A phenylalanine on a surface loop, with two histidines nearby, marked the site on the target, an SCP domain-containing protein from Bacteroidota. The binder was a helical miniprotein of 88 residues. Every structure and every effect on binding described here was predicted by computation, not measured.

Target sequence: MNRFLQACLCIFLFITSCEKNSEVQSENLQPTPASVGLNSELVLKLVNEKRSAGCNCGTTAMPPVAALKWNNLLAAAALAHSKDMDANNYFSHTSPDGRNAGDRITAAGYKWMAYGENIAAGQPTEQAVFDAWINSEGHCKNIMSAGFNELGAAKAGKYWTQEFGRQ

Starting binder: NEILDIILEILKGGIVQQILKKIIKKMSKEERKKMAKILQKIIKRLEKILKKLENSEDQSETIKKIIRILQQIIAILYEALEEAEQGQ

Predicted starting complex, target first:
Amino acid sequence: MNRFLQACLCIFLFITSCEKNSEVQSENLQPTPASVGLNSELVLKLVNEKRSAGCNCGTTAMPPVAALKWNNLLAAAALAHSKDMDANNYFSHTSPDGRNAGDRITAAGYKWMAYGENIAAGQPTEQAVFDAWINSEGHCKNIMSAGFNELGAAKAGKYWTQEFGRQ
Amino acid sequence: NEILDIILEILKGGIVQQILKKIIKKMSKEERKKMAKILQKIIKRLEKILKKLENSEDQSETIKKIIRILQQIIAILYEALEEAEQGQ
């Protein structure tokens, strides 16, 4: 291969490498507080700190588990549920149309193999709702479950929703 | 006010939540529906009181502690409501 061909090939690879790095950087989509009504970075941080440390859920010892990744489809399902609870003045894992959390995250486009849902109402901050969930055995077990690898959450009005999943 | 601090720590400890959930878990489906309606009415009344306190011009340390206690009580009642709605 002559020197002109080698020089062109190196320049071409350099250009494509630079573009690839730019595209990778732009793929890091984090939801904003305005999009889900809460500080998603803080929610994820609180959950993953607890998962890393392990804890007792009631009397059940829960060992450390892998960190969750944020998922925008789970967050969209969480936002829809919190908005529905606020608009229709109810508080339940079952929507008035009869759907459960699994049905709602499917409707958001999430193809789950496992799911879980935590709801709460009236806490003023992310820390306050997290503390309430950790001090509740069933909610704590969702947070600490090895069966999930993804999380989305939202707040609308006074209603908080966490959707946990595994695809 | 040390008494208010003690009340808040008791409410945050989870024992009241556990007792309410245990009681509700023993209820029939019909009893749970009635309990859910009662809890919703109590929550609405407490939320009105909370809003008045939060909008008060007096935001002394004592009023702030009362607000935090009321917030915790409302949160406990929402968890009881969640339990009452399960299995319906």

That phenylalanine was target Phe91, and Tyr78, Leu81 and Glu82 of binder helix 4 gathered around it. Glu82 also hydrogen-bonded to target His93 and His139. From helix 3, binder Glu47 formed a salt bridge with target Lys158, while helix 2 reached target Ser136. Each mutant was compared with the reference, meaning the best design so far, initially the starting binder.

The first mutant carried A75F, replacing a helix 4 alanine that grazed target Ala121 and Gln123. It scored below the reference. No reliable pose emerged, so the new contacts were unknown, but a phenyl ring may have needed more room than the target left beside this helix.

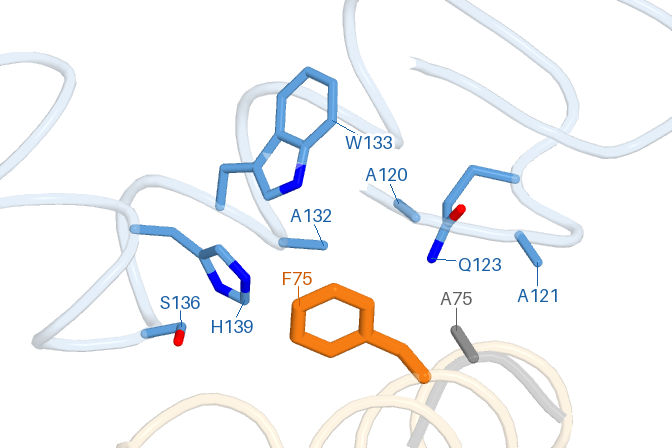
A75F is shown with the old side chain in gray, the new one in orange, and target residues including Ala121 and Gln123 in blue. These views use one predicted model apiece and draw its polar contacts as dashes; a bond that most other predictions lack is treated as absent in the text.

G13S put a serine into helix 1, where the glycine had no lasting contact with the target. The score was essentially unchanged, and the substitution was not kept. Ser13 only brushed target Asn135, and binder Glu79 came to rest against target His139, apparently with little net benefit.

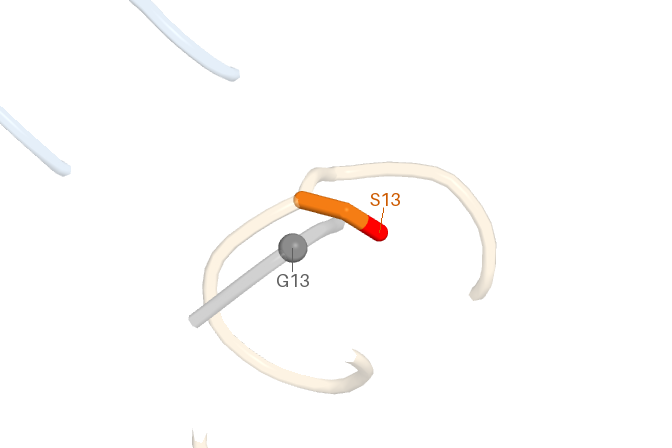
G13S is shown with no target residue near enough to draw.

Y78K and E79D came together in helix 4. Tyr78 had lain against target Phe91, Ala121 and Lys158 and hydrogen-bonded to that lysine, whereas Glu79 had lightly touched target Ala132, Ser136 and His139. The calculation strongly disfavored the pair, and the mutant could not be placed with confidence. Trading an aromatic ring for a positive charge near target Lys158 seemed the likelier cause, although neither substitution was tested alone.

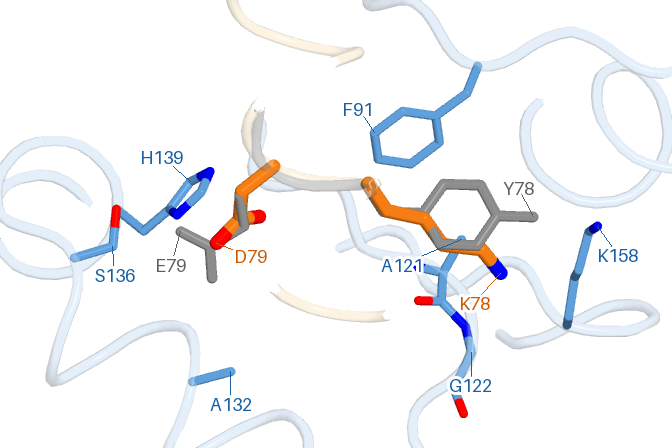
Y78K and E79D are laid onto the earlier design's pose, among target residues including Phe91, Ala121, His139 and Lys158.

E85Q turned a helix 4 glutamate that leaned on target Ser92 into its neutral amide. This mutant was superior by the score and became the reference. Gln85 hydrogen-bonded to the backbone of target Phe91, the pose shifted, and binder Gln17 and Gln18 gained bonds to the backbones of target Ala132 and Asn135, respectively. An amide can donate a hydrogen bond to a backbone carbonyl, which a carboxylate cannot, and that may have helped reseat the binder.

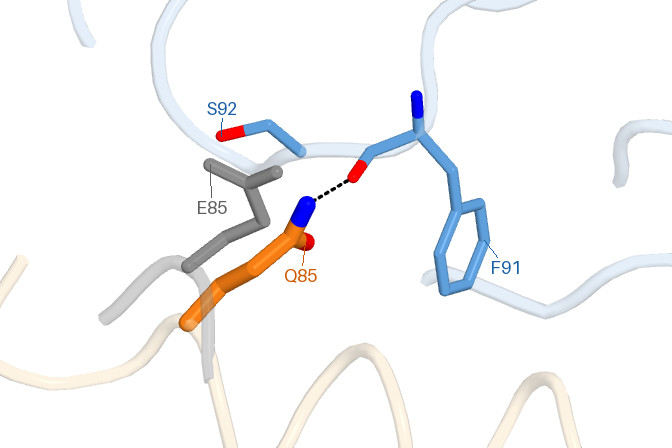
E85Q is shown beside target Phe91 and Ser92.

In helix 2, K21E reversed the charge of a lysine that hydrogen-bonded to target Ser136. It scored far above the reference and was carried forward with E85Q. Glu21 bonded to the same serine, and binder Gln18 added a hydrogen bond to target Asn135. The shorter side chain may have seated helix 2 better, but the contacts did not explain so large a gain. Nor did simple charge matching, since nearby target Glu137 was also acidic.

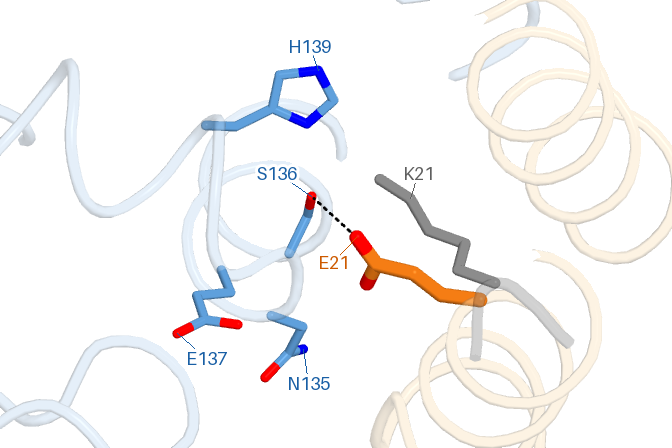
K21E is shown with target Asn135, Ser136, Glu137 and His139.

The next mutant combined G13S with E79N. In the reference, Gly13 now skimmed target Asn135, and Glu79 hydrogen-bonded to target His139. The calculation favored the pair, and both substitutions entered the reference. Ser13 still only skimmed Asn135, while Asn79 made faint contact with target Ser136 and His139. Binder Gln18 lost its added bond to Asn135, and binder Ala75 lost its packing against target Gly122, so the contacts offered no clear reason for the gain. Because G13S alone had been neutral in an earlier background, E79N was the likelier contributor, perhaps because a neutral amide costs less to shield from water than a carboxylate.

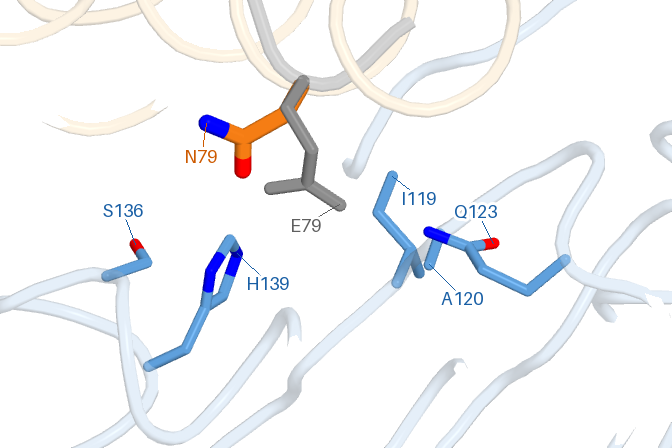
E79N is shown among target residues including Gln123, Ser136 and His139.

Q86M altered the loop after helix 4, where the glutamine just reached target His93. The mutant scored level with the reference and was set aside. Methionine touched the histidine just as lightly, suggesting that the position was too peripheral for extra hydrophobicity to matter.

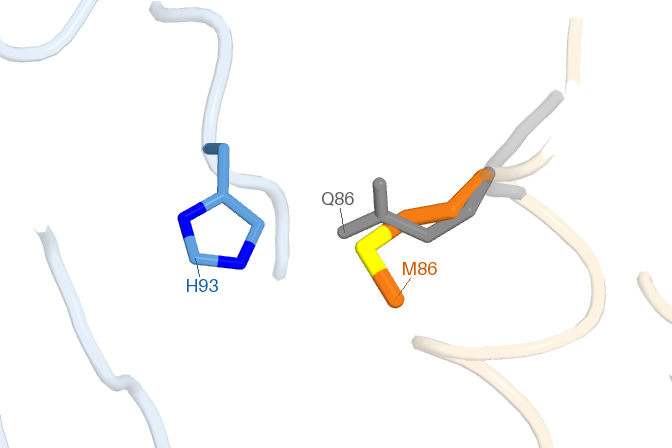
Q86M is shown next to target His93.

Q17F replaced the helix 2 glutamine that bonded to the backbone of target Ala132. The result was inferior by the score. Phe17 settled against target Ser136, while binder Glu21 lost both its hydrogen bond and its packing there and lay close to the like charge of target Glu137. The ring probably displaced its neighbor into a less favorable position.

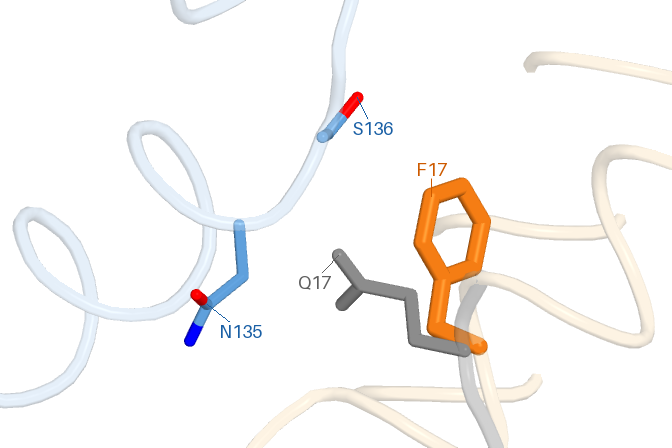
Q17F is shown near target Asn135 and Ser136, with the old binder laid onto the new pose.

Q17L exchanged the same glutamine, with its bond to target Ala132, for leucine. The calculation had no real preference, and the reference stood. Leu17 nestled against target Ala132 and Ser136, so packing may have made up for the missing bond. This suggested that the trouble with phenylalanine had been its bulk or shape more than the loss of the amide.

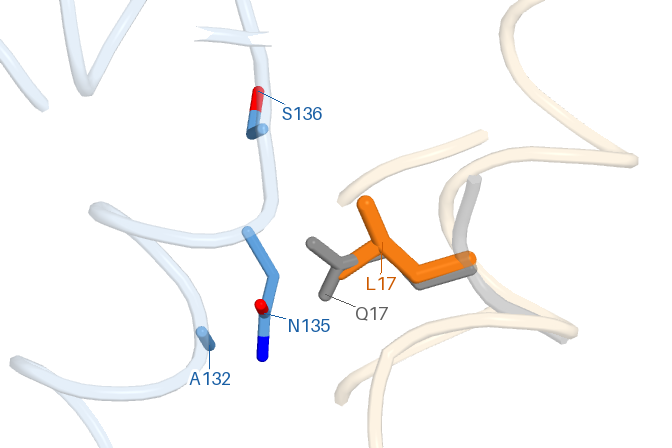
Q17L is shown with target Ala132, Asn135 and Ser136.

S28N and S56G changed two binder loop serines, neither in sustained contact with the target. The score stayed about where it was, and neither substitution was retained. The new residues also remained clear of the target, and the loops presumably accommodated them without disturbing the helices.

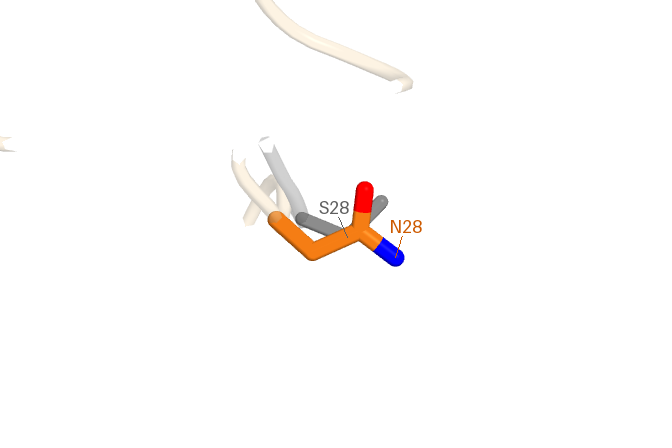
S28N is shown without target residues, none being close enough to draw.

Q71S and Q85M were paired in helix 4. Gln71 had grazed target Gly122 and Pro124, and Gln85 had bonded to the backbone of target Phe91. This mutant scored far below the reference. Ser71 made no persistent contact, and Met85 merely brushed target Phe91 and Ser92. New contacts from helix 2 to target Ala132, Asn135 and Glu137 did not compensate. Loss of the Gln85 bond would fit the earlier gain from E85Q, although Q71S could have shared the blame.

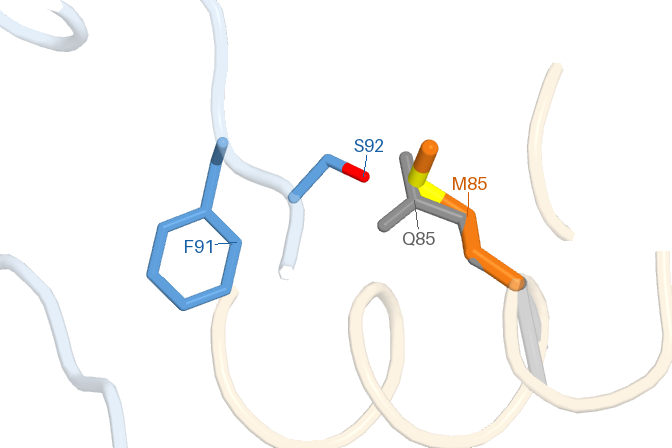
Q85M is shown beside target Phe91 and Ser92.

A75T introduced a branched side chain where the binder's alanine now rested on target Gln123. It was disfavored by the calculation. Thr75 pressed against both Gly122 and Gln123 of the target, so more contact did not mean a better score. As with phenylalanine here, crowding was a plausible cause, and threonine also suits a helix less well than alanine.

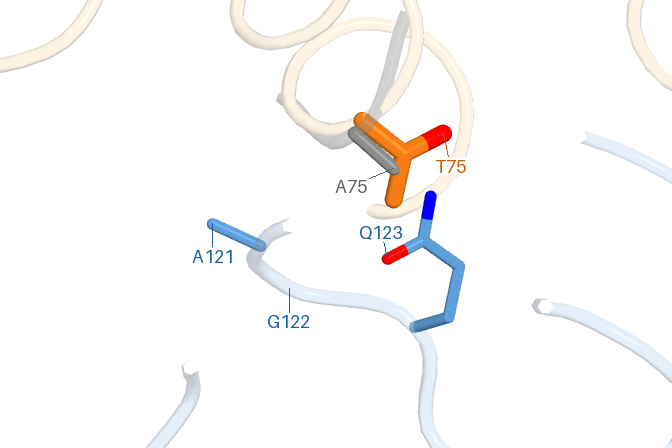
A75T is shown against target Ala121, Gly122 and Gln123.

E82Y replaced the helix 4 glutamate that sat among target Phe91, His93, Ile119 and His139 and hydrogen-bonded to both histidines. By the score, the mutant was greatly inferior. Tyr82 kept the same packing partners and the bond to His93, but the bond to His139 disappeared, as did that from binder Gln85 to the Phe91 backbone. A compact, forked carboxylate could apparently bridge the histidines in a way that a single hydroxyl on a large ring could not.

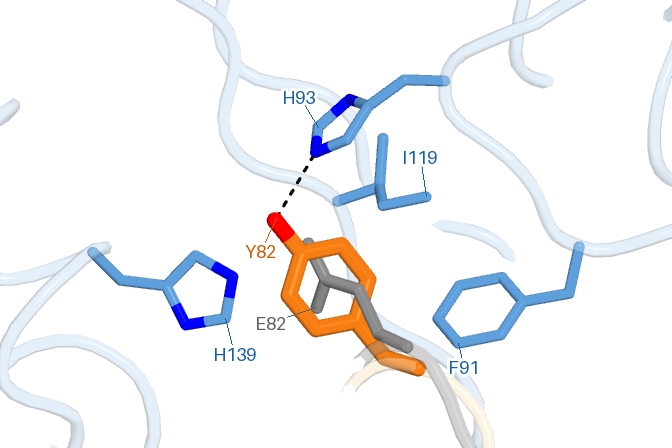
E82Y is shown among target Phe91, His93, Ile119 and His139.

E21P put proline in place of the helix 2 glutamate that lay against target Ser136 and hydrogen-bonded to it. The score fell far below that of the reference. Pro21 had no stable contact with the target, and binder Gln18 lost its bond to the backbone of target Asn135, although binder Gln17 gained packing on target Ala132. Proline lacks the backbone NH that a helix uses for hydrogen bonding, so it probably distorted helix 2 as well as removing a useful side chain.

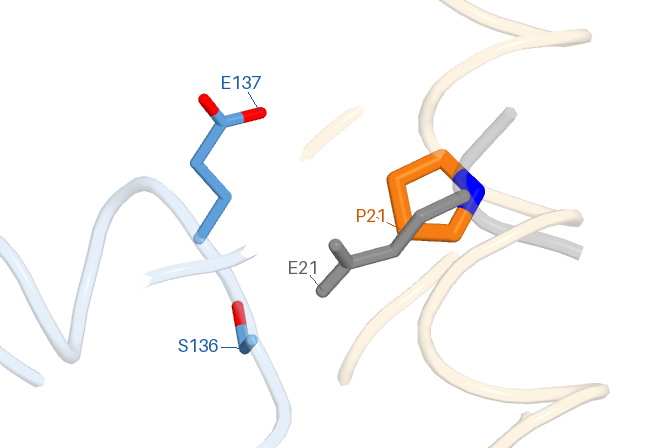
E21P is shown near target Ser136 and Glu137.

A75S and E82N together changed the alanine resting on target Gln123 and the glutamate bridging target His93 and His139. The calculation disfavored this mutant. Ser75 kept its packing and added a hydrogen bond to Gln123. Asn82 still bonded to both histidines but packed only against target Phe91. Binder Gln17 and Glu21 gained bonds to the target backbone, and binder Asn79 gained one to His139. The shorter side chain at position 82 may have surrendered packing that these bonds could not replace, but its effect was not separated from that of A75S.

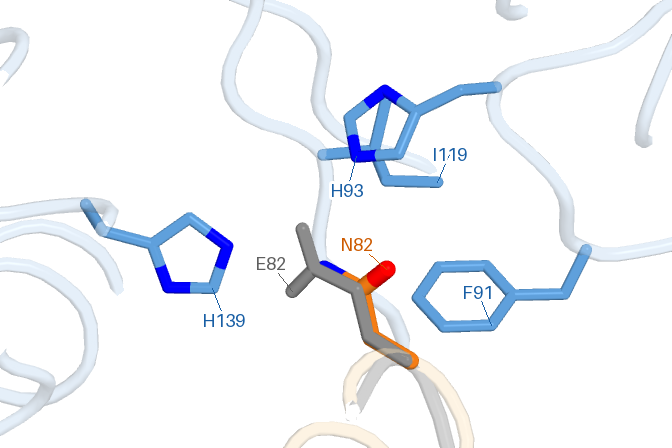
E82N is shown with target Phe91, His93, Ile119 and His139, with the old binder laid onto the new pose.

The best design overall carried G13S, K21E, E79N and E85Q. It scored far above the starting binder, and its interface was predicted with confidence.

Best design: NEILDIILEILKSGIVQQILEKIIKKMSKEERKKMAKILQKIIKRLEKILKKLENSEDQSETIKKIIRILQQIIAILYNALEEAQQGQ

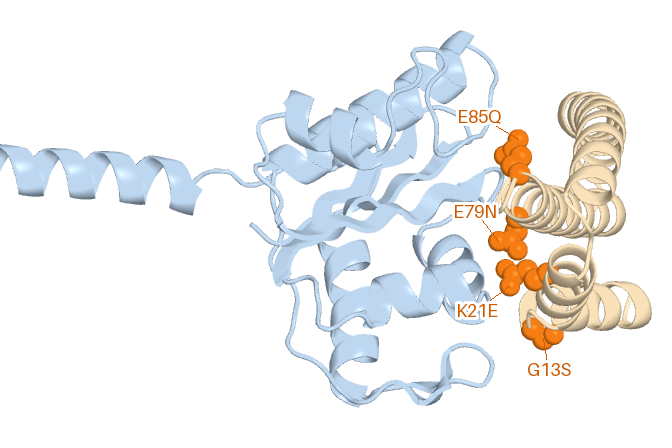
The whole final complex is shown with the target in pale blue, the binder in pale orange, and the side chains that differ from the start as orange spheres.

Against this target, the predictions favored a helix 4 that surrounded target Phe91 with an aromatic Tyr78, a hydrophobic Leu81 and a Glu82 able to pack closely while bridging target His93 and His139. They preferred glutamine at binder position 85, bonding to the target backbone, a small alanine at 75, and probably a neutral asparagine at 79. On helix 2 they favored Glu21 against target Ser136, with Gln17 and Gln18 reaching the target backbone, although leucine served about equally at 17. Salt bridges from binder Lys25 to target Glu137 and from binder Glu47 to target Lys158 completed the modelled interface, but these binder residues, like Gln18 and Leu81, were never varied.

The calculations argued against aromatic rings at binder positions 17, 75 and 82, threonine at 75 and proline at 21. Less directly, paired substitutions warned against giving up Tyr78 or Gln85. Changes in the binder's loops made little difference, and extra contacts alone did not guarantee better predicted binding.